# An antibody Fv against cerato-platanin

The binder covers a surface of the fungal protein cerato-platanin made mostly of loops, where acidic and small polar side chains lie among exposed hydrophobic ones.

Target sequence: VSISYDPIYAADLSMGSVACSNGDHGLMAQYPTLGEVPGFPNVGGIPDIAGWDSPSCGTCWKVTIPNGNSIFIRGVDSGRGGFNVNPTAFTKLVGSTEAGRVDNVNYVQVDLSNCINGAN

Starting Fv: VH: QVQLVQSGAEVKKPGASVKVSCKASGYTFTSYEIHWVRQAPGQGLEWMGYIYPYVGKAKYAQNFQDRVTMTRDTSISTAYMELSRLRSDDTAVYYCARQEGGPSTHPPFVYWGQGTTVTVSS VL: DIVMSQSPSSLSASVGDRVTITCKSSQSIYYGSRGKNLLAWYQQKPGKSPKLLIYWASSRASGVPDRFSGSGSGTDFTLTISSLQPEDFATYYCQQSYRYFTFGQGTKLEIK

The predicted pose of the binder on its target:
């Protein structure tokens, strides 16, 4: 899969605007804005969230790019078959936003503590 | 099904405040933001802000930050918009609106109240 | 703020005409996680609330006749009415929802 970034994932983004909004698996009732989600700014769209109210909402993923660098991303949105993350998280992983996108990314679900407790 | 019914027309003097209500029905009120949009006579649409009724948290457009307060009463499924220190150029129709939500994340405003005319004149 | 600029400001046309209204955003409103441009088109008749026509730049809302279509990407967007009907007299607004919400200034469509 690939990883890219989107400035839309700002701290003040309403959680009503992402796949993990209302519904049984959504995060909006607990965290009305993206900045309130534990793990922000390392958040975004992930492959396992296909759409609204996915059972994969709020799950944590270790993302590794070909050079071996990795980051933990908490899923809040659909990723259209890849990762689409806050620009700060992308920069931490890749070094800059200049590339726009990195292909051939490996990913695995990990325990949520990695996204919340700052293991990034 | 989904309905947003607003309070009646208001006439106010400059310097006063107005509080417009928006009663929701046909859905779980606390699960969806209520947005407010106004339209001055002969003019376009202007977004004012929203409230998320579950927790009562609101976000205001920068132009209204100083003068608008959005609240709700979950027991009667009603949202409120209060605009203070009224000026003649606040004369407008005020709408409440709700996005579709759910499967159409980042959806447009599908449901609109009928509008409340507020006239500010000396 | 993302500024939305519509053109023309007003338009006169006859029943049966094809009409085109354009809307430009001051920056990209593309939402990569959906592969969609976050642009909507609304119709508003005098004394009435706005009615959604098009969302995500090109998706027709429920109950909207297929003569209404939307297109465009990035910053340049178009609403097309393929065969104008008498009930299409209205003002049309574009709206972005990428960063909060801003509307174009409107396009008033009058029938000759």
């Amino acid at each position: 899969v690939s990883i890219s970034y989107d400035p839309i994932y700002a701290a003040d983004l309403s959680m009503g605007s992402v796949a993990c909004s209302n519904g049984d698996h959504g995060l909006m009732a607990q965290y009305p804005t993206l900045g309130e989600v534990p793990g922000f700014p390392n958040v975004g769209g992930i492959p396992d969230i296909a759409g609204w109210d996915s059972p994969s909402c709020g799950t944590c993923w270790k993302v590794t790019i070909p050079n071996g660098n990795s980051i933990f991303i908490r899923g809040v949105d659909s990723g259209r078959g890849g990762f689409n993350v806050n620009p700060t998280a992308f920069t931490k992983l890749v070094g800059s936003t200049e590339a726009g996108r990195v292909d051939n990314v490996n990913y695995v679900q990990v325990d949520l503590s990695n996204c919340i407790n700052g293991a990034n | 099904q989904v309905q947003l019914v607003q309070s009646g027309a208001e006439v106010k003097k400059p310097g006063a405040s107005v509080k417009v209500s928006c009663k929701a029905s046909g859905y779980t009120f606390t699960s969806y933001e209520i947005h407010w949009v106004r339209q001055a006579p002969g003019q376009g649409l202007e977004w004012m802000g929203y409230i998320y009724p579950y927790v009562g948290k609101a976000k205001y457009a920068q132009n209204f930050q100083d003068r608008v307060t959005m609240t709700r009463d979950t027991s009667i499924s009603t949202a409120y918009m209060e605009l203070s220190r009224l000026r003649s150029d606040d004369t407008a129709v005020y709408y409440c609106a709700r996005q579709e939500g759910g499967p159409s994340t980042h959806p447009p405003f599908v449901y609109w109240g009928q509008g409340t005319t507020v006239t500010v004149s000396s | 703020d993302i500024v939305m600029s519509q053109s023309p400001s007003s338009l006169s046309a006859s029943v049966g005409d094809r009409v085109t209204i354009t809307c430009k955003s001051s920056q990209s409103i593309y939402y990569g996680s959906r592969g969609k441009n976050l642009l909507a088109w609304y119709q508003q008749k005098p004394g009435k609330s706005p009615k959604l026509l098009i969302y995500w730049a090109s998706s027709r809302a429920s109950g909207v006749p297929d003569r209404f279509s939307g297109s465009g990407s990035g910053t340049d967007f178009t609403l097309t009415i393929s065969s104008l009907q008498p009930e299409d007299f209205a003002t049309y607004y574009c709206q972005q929802s990428y960063r909060y919400f801003t509307f174009g200034q409107g396009t008033k469509l009058e029938i000759k």

Every structure and binding outcome here is computed, not measured. Binder residues carry VH or VL, and unprefixed residues belong to the target. Numbering is sequential along each chain. Each round starts from the parent sequence, the best design so far.

## The VH loops and VL CDR3

Round 1. With VH S104Y/P107L and VL G32I/K36I, the binder is predicted to hold the target about as firmly. VH Tyr104 gains a backbone hydrogen bond to Gly16 and lies against Ser17, Val18, Ala19 and Trp52, while VL Ile32 adds contacts with Asp6 and Arg80. Packing lost elsewhere, on Met28, Pro32 and Trp52, may offset this. The parent sequence stays.

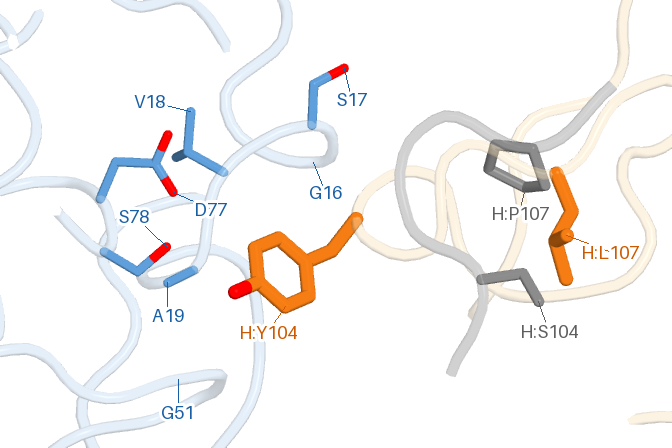
VH S104Y/P107L near Gly16 to Ala19, old binder overlaid on the new pose, with old side chains gray, new ones orange and target residues blue. Dashes in these pictures mark polar contacts in a single prediction; the description keeps to bonds found in a majority of the models.

Round 2. Once VH Y54W/K57N and VL Y98W are in, predicted binding is far looser. The swaps remove the VH Lys57 salt bridge to Glu36 and the hydroxyl of VL Tyr98, a residue that hydrogen-bonds to Asp6 and the Ile8 backbone. No reliable pose emerges to confirm either cause, and the swaps are dropped.

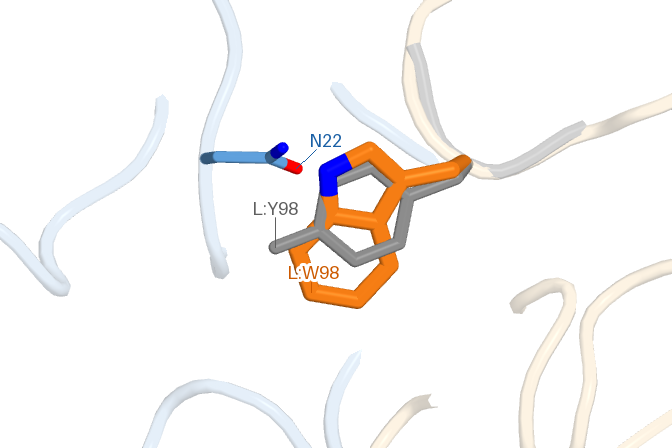
VL Y98W with Asn22, old binder overlaid on the new pose.

Round 3. VH E33N/Y54G/V55S/H106P — predicted call: far worse, and not kept. In the parent sequence, VH Glu33 meets Ser14 and Met28, VH Tyr54 covers Ala29, and VH His106 rests on Ile8 and Ser17. Losing two aromatic rings may cost packing, and proline may distort CDR3, but the new pose is uncertain.

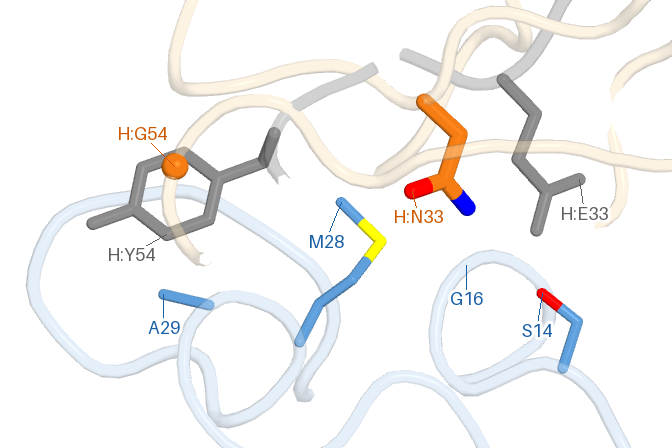
VH E33N/Y54G with Ser14, Met28 and Ala29.

Round 4. Swap in VH E33L/Y54G/H106T and VL Y100G, and the Fv models as a much weaker binder. Leucine and glycine cannot supply the old side-chain hydrogen bonds to Ser14 and Asp12. Without a dependable pose, no single swap takes the blame, and all are discarded.

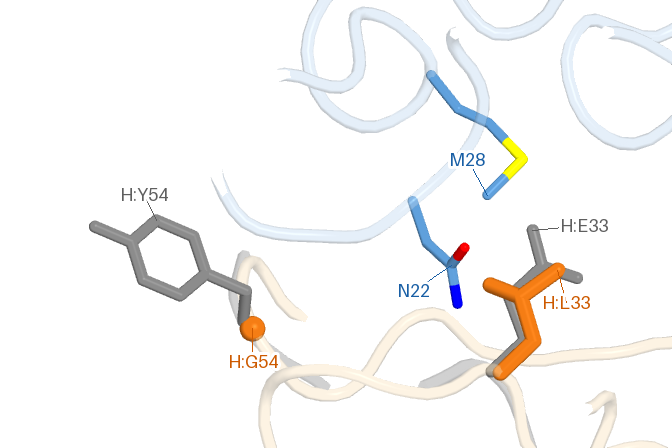
VH E33L/Y54G with Asn22 and Met28, old binder overlaid on the new pose.

## VL CDR1 at Asp6 and Asp77

Round 5. Predicted consequence of VH E33N/T105S and VL R34F: weakened binding. VL Arg34 pairs with Asp77 and hydrogen-bonds to Ser78, whereas phenylalanine only grazes this polar patch, a plausible cost. VH Ser105 also gives up packing on Val18, although VH Asn33 keeps the Ser14 bond. The parent sequence stands.

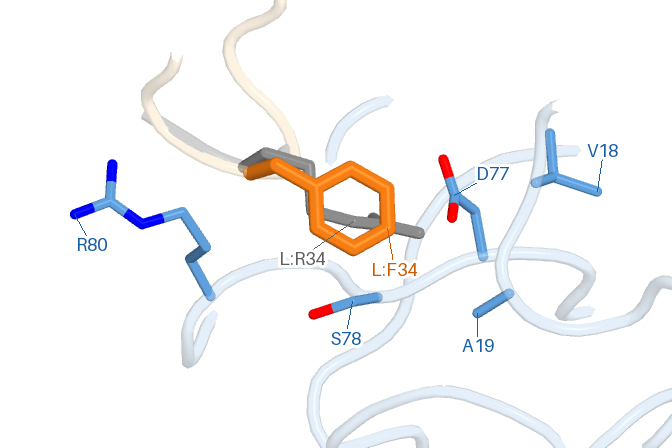
VL R34F with Asp77, Ser78 and Arg80.

Round 6. With VH Y50T and VL S33H/R34T, the modelled hold is far less firm. VH Tyr50 only brushes the target, but VL Ser33 hydrogen-bonds to Tyr9, Ser78 and Asn84. Histidine may be too bulky there, and threonine cannot replace the Asp77 salt bridge. The pose is unresolved and the swaps are dropped.

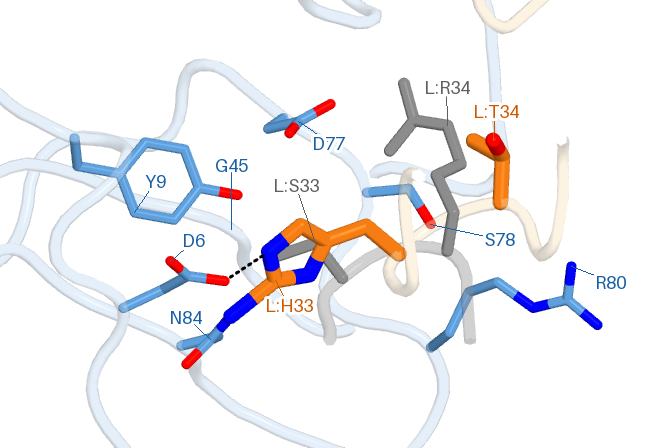
VL S33H/R34T with Tyr9, Asp77, Ser78 and Asn84.

Round 7. Once VH E33V and VL G32S/S33Q/R34N are made, the Fv is expected to bind much more loosely. Again VL Ser33 grows and the charge facing Asp77 disappears, possibly disrupting the same polar network. No trustworthy pose results, and nothing carries forward.

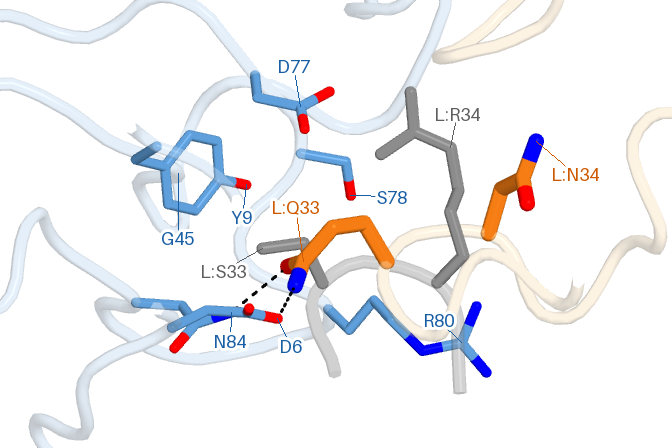
VL S33Q/R34N with Tyr9, Asp77, Ser78 and Asn84.

Round 8. VH Y52F and VL G32E/R99S — computed call: far worse, and discarded. Phenylalanine keeps the ring that lies on Met28, Ala29 and Pro32. The VL swaps put an acid at a position bonded to Asp6 and remove the salt bridge to Asp12. Charge mismatch is plausible, though the pose is unreliable.

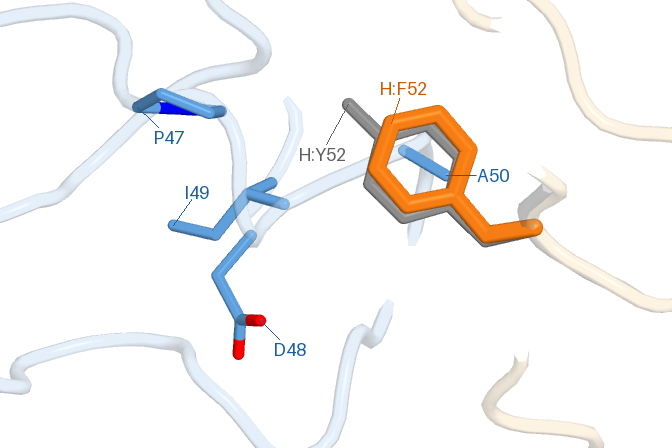
VH Y52F with Pro47 to Ala50, old binder overlaid on the new pose.

Round 9. Swap in VH Y54K and VL G32E/R99S, and predicted binding ends up far weaker, again without a settled pose. Lysine replaces the ring on Ala29, but the repeated result casts suspicion on the shared VL pair. The parent sequence stays.

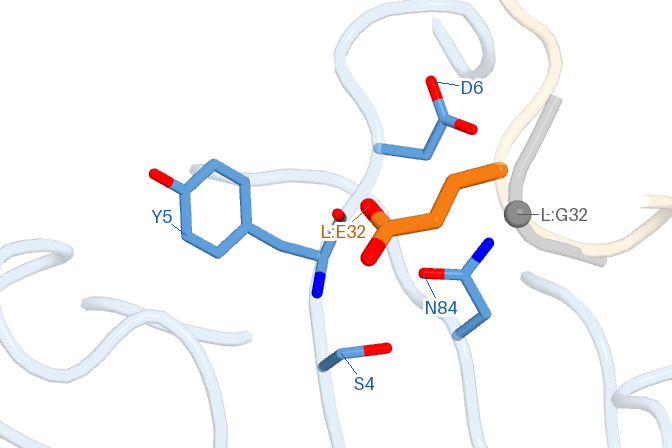
VL G32E with Tyr5, Asp6 and Asn84.

## VH CDR2 and CDR3, from Gly16 to Trp52

Round 10. Modelled consequence of VH V55D/K57Y/H106N and VL G32Q: greatly weakened binding. The swaps remove the charge paired with Glu36 and the ring on Ile8 and Ser17, and add a polar side chain near Asp6. The pose is too uncertain to separate these effects, and none is kept.

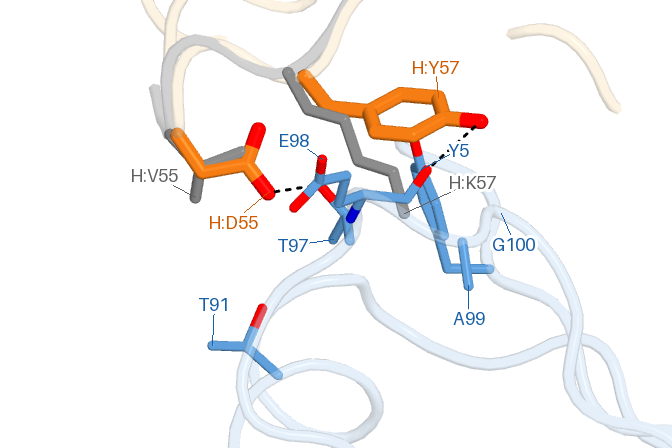
VH V55D/K57Y with Tyr5, Thr97 and Glu98, old binder overlaid on the new pose.

Round 11. With VH V55T/G101H and VL G32I, the binder is predicted to hold more firmly. VH Thr55 settles on Pro32, which valine only skims, and VH His101 reaches Trp52 from a previously idle position. VL Ile32 keeps the backbone bond to Asp6, adds one to Arg80, and packs against Asp6 and Asn84. Filling space beside two glycines probably helps, though no swap is isolated. This becomes the parent sequence.

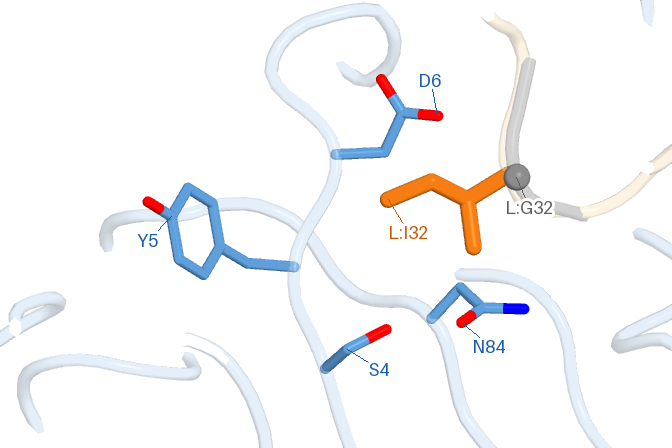
VL G32I with Tyr5, Asp6 and Asn84.

Round 12. Once VH S104Y/P107L and VL R34Q are in, computed binding is looser. Neither VH residue makes a lasting contact, and VL Gln34 only grazes Asp77 and Ser78. Losing arginine's bonds without replacement is a likely cost. The swaps are dropped.

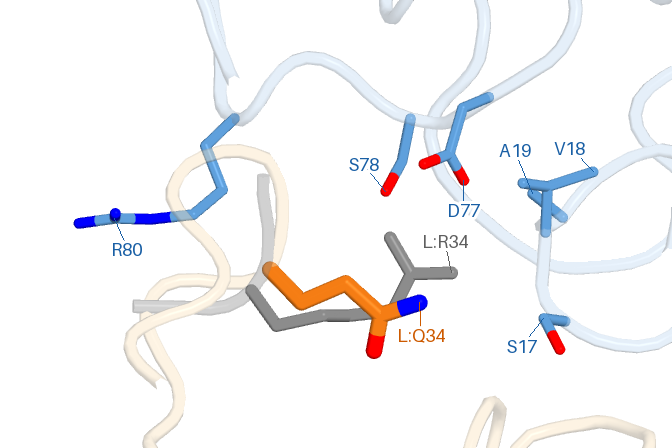
VL R34Q with Asp77, Ser78 and Arg80.

Round 13. VH Q99F/S104Y/P107L and VL R34Q — predicted call: no real difference, so the parent sequence stays. Only VH Q99F distinguishes this from round 12, so it accounts for the recovery, yet it merely brushes Gly16 and Ser17. The effect may be indirect, since VL Gln34 now hydrogen-bonds to Asp77 and Ser78, and VH His101 reaches Met28.

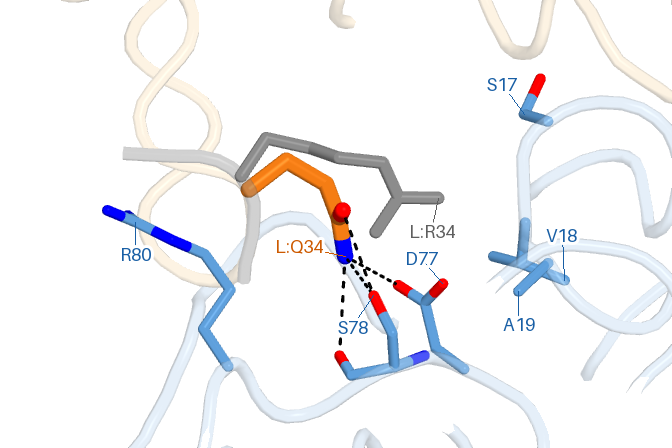
VL R34Q with Val18, Asp77 and Ser78.

Round 14. Swap in VH K57H/A58T/S104Y/V110L, and the Fv models as a slightly stronger binder. VH His57 trades the Glu36 salt bridge for packing on Pro32 and Thr33, while the other three make no stable contact. VH His101 also gains Gly16 and Met28, so broader packing may outweigh the lost charge pair. All four carry forward.

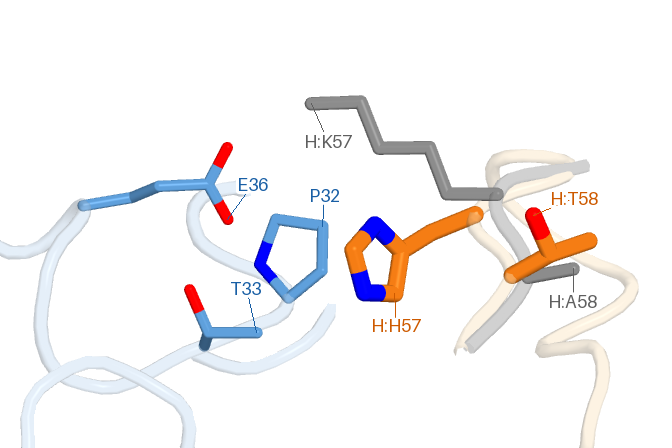
VH K57H/A58T with Pro32, Thr33 and Glu36.

## The Ser78 and Ser21 patches

Round 15. Expected consequence of VH P108T and VL R34Q/S59N/Y100N: slightly strengthened binding. VL Gln34 hydrogen-bonds to the side chain and backbone of Ser78 but lacks the Asp77 salt bridge. VL Asn100 loses Asp12, and the other two have no steady contact. The gain may lie elsewhere, as VH Gln99 bonds to the Gly16 backbone and VH His101 engages Ser21 and Trp52. This becomes the parent sequence.

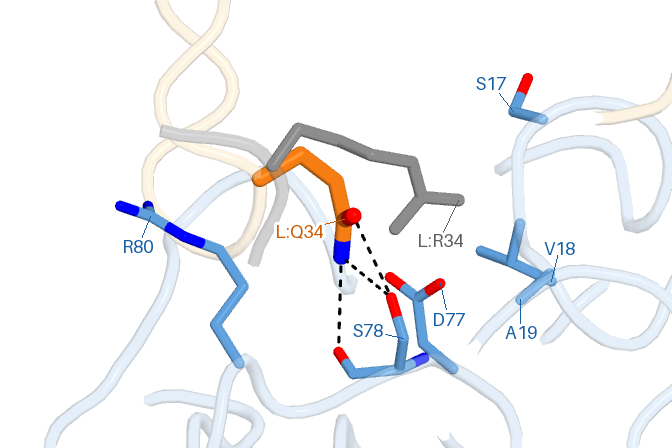
VL R34Q with Ala19, Asp77 and Ser78.

Round 16. With VH L110V and VL Y31K/I32Q, the predicted hold is less firm. VL Lys31 keeps Ile8 and Ser17 and forms a salt bridge to Asp77. VL Gln32 gains a bond to the Tyr5 backbone but loses Pro7 and Arg80. VH Val110 stays off the target, and VH His101 leaves Trp52. Lost packing may outweigh the new polar contacts, and the swaps are dropped.

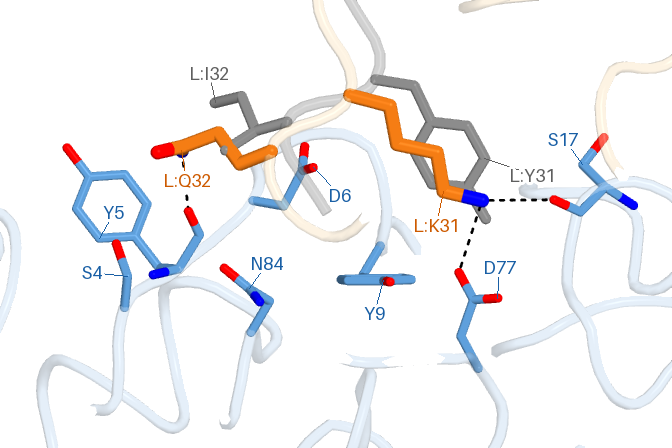
VL Y31K/I32Q with Tyr5, Asp6, Ser17 and Asp77.

Round 17. Once VH Y54G/T105G/H106Q is made, the Fv is predicted to bind much as before. VH Gly54 loses Ala29, and VH Gly105 has no contact to lose. VH Gln106 keeps the Gly16 bond and exchanges Ser17 packing for hydrogen bonds to Ser21 and the Val18 backbone, perhaps compensating. The parent sequence stays.

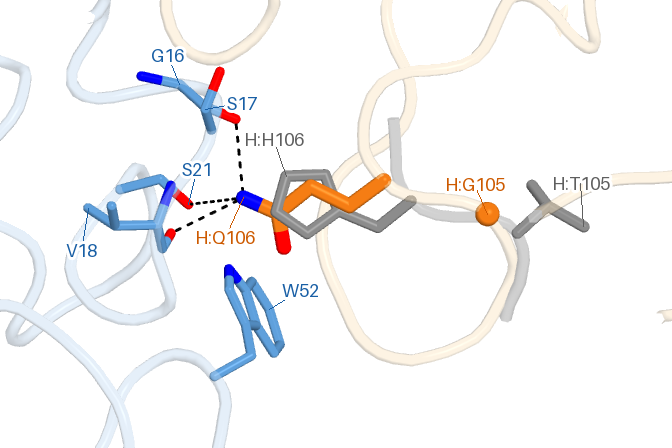
VH T105G/H106Q with Gly16, Val18 and Ser21.

## The whole interface

The best design comes from round 15 and is predicted to bind far better than the start, with a confidently modelled interface. It carries VH V55T/K57H/A58T/G101H/S104Y/P108T/V110L and VL G32I/R34Q/S59N/Y100N.

Final Fv: VH: QVQLVQSGAEVKKPGASVKVSCKASGYTFTSYEIHWVRQAPGQGLEWMGYIYPYTGHTKYAQNFQDRVTMTRDTSISTAYMELSRLRSDDTAVYYCARQEHGPYTHPTFLYWGQGTTVTVSS VL: DIVMSQSPSSLSASVGDRVTITCKSSQSIYYISQGKNLLAWYQQKPGKSPKLLIYWASNRASGVPDRFSGSGSGTDFTLTISSLQPEDFATYYCQQSYRNFTFGQGTKLEIK

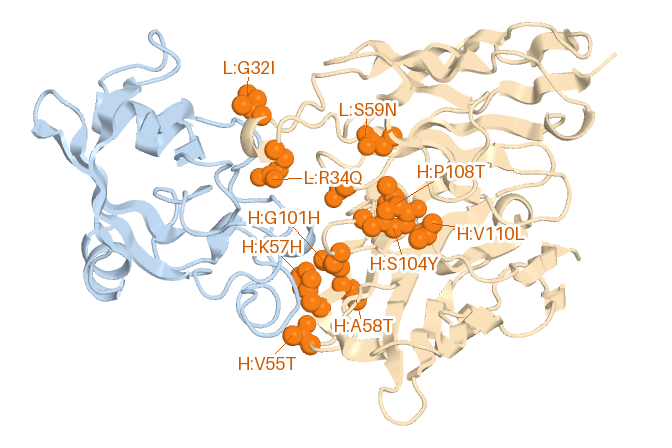
The final complex, target pale blue and binder pale orange, with side chains changed from the start as orange spheres.

In VH, the predictions favor a ring that both packs and hydrogen-bonds at 101, where histidine meets Gly16, Ser21, Asn22, Met28 and Trp52. They also favor threonine at VH 55 and histidine at VH 57 against Ala29 and Pro32, and a hydrogen-bonding histidine or glutamine at VH 106.

In VL, they favor tyrosines at 31 and 98 on Ile8, hydrophobic isoleucine at 32 over Asp6 and Pro7, and small, polar serine at 33. Arginine or glutamine suits VL 34 when it bonds to Ser78, and VL Arg99 complements Asp12.

Because swaps come in groups, the cautions are tentative. The predictions disfavor sets that replace VH Glu33, put acidic or polar side chains at VL 32, enlarge VL Ser33, or leave VL 34 without hydrogen bonds. Individual salt bridges appear expendable when packing and hydrogen bonds grow elsewhere.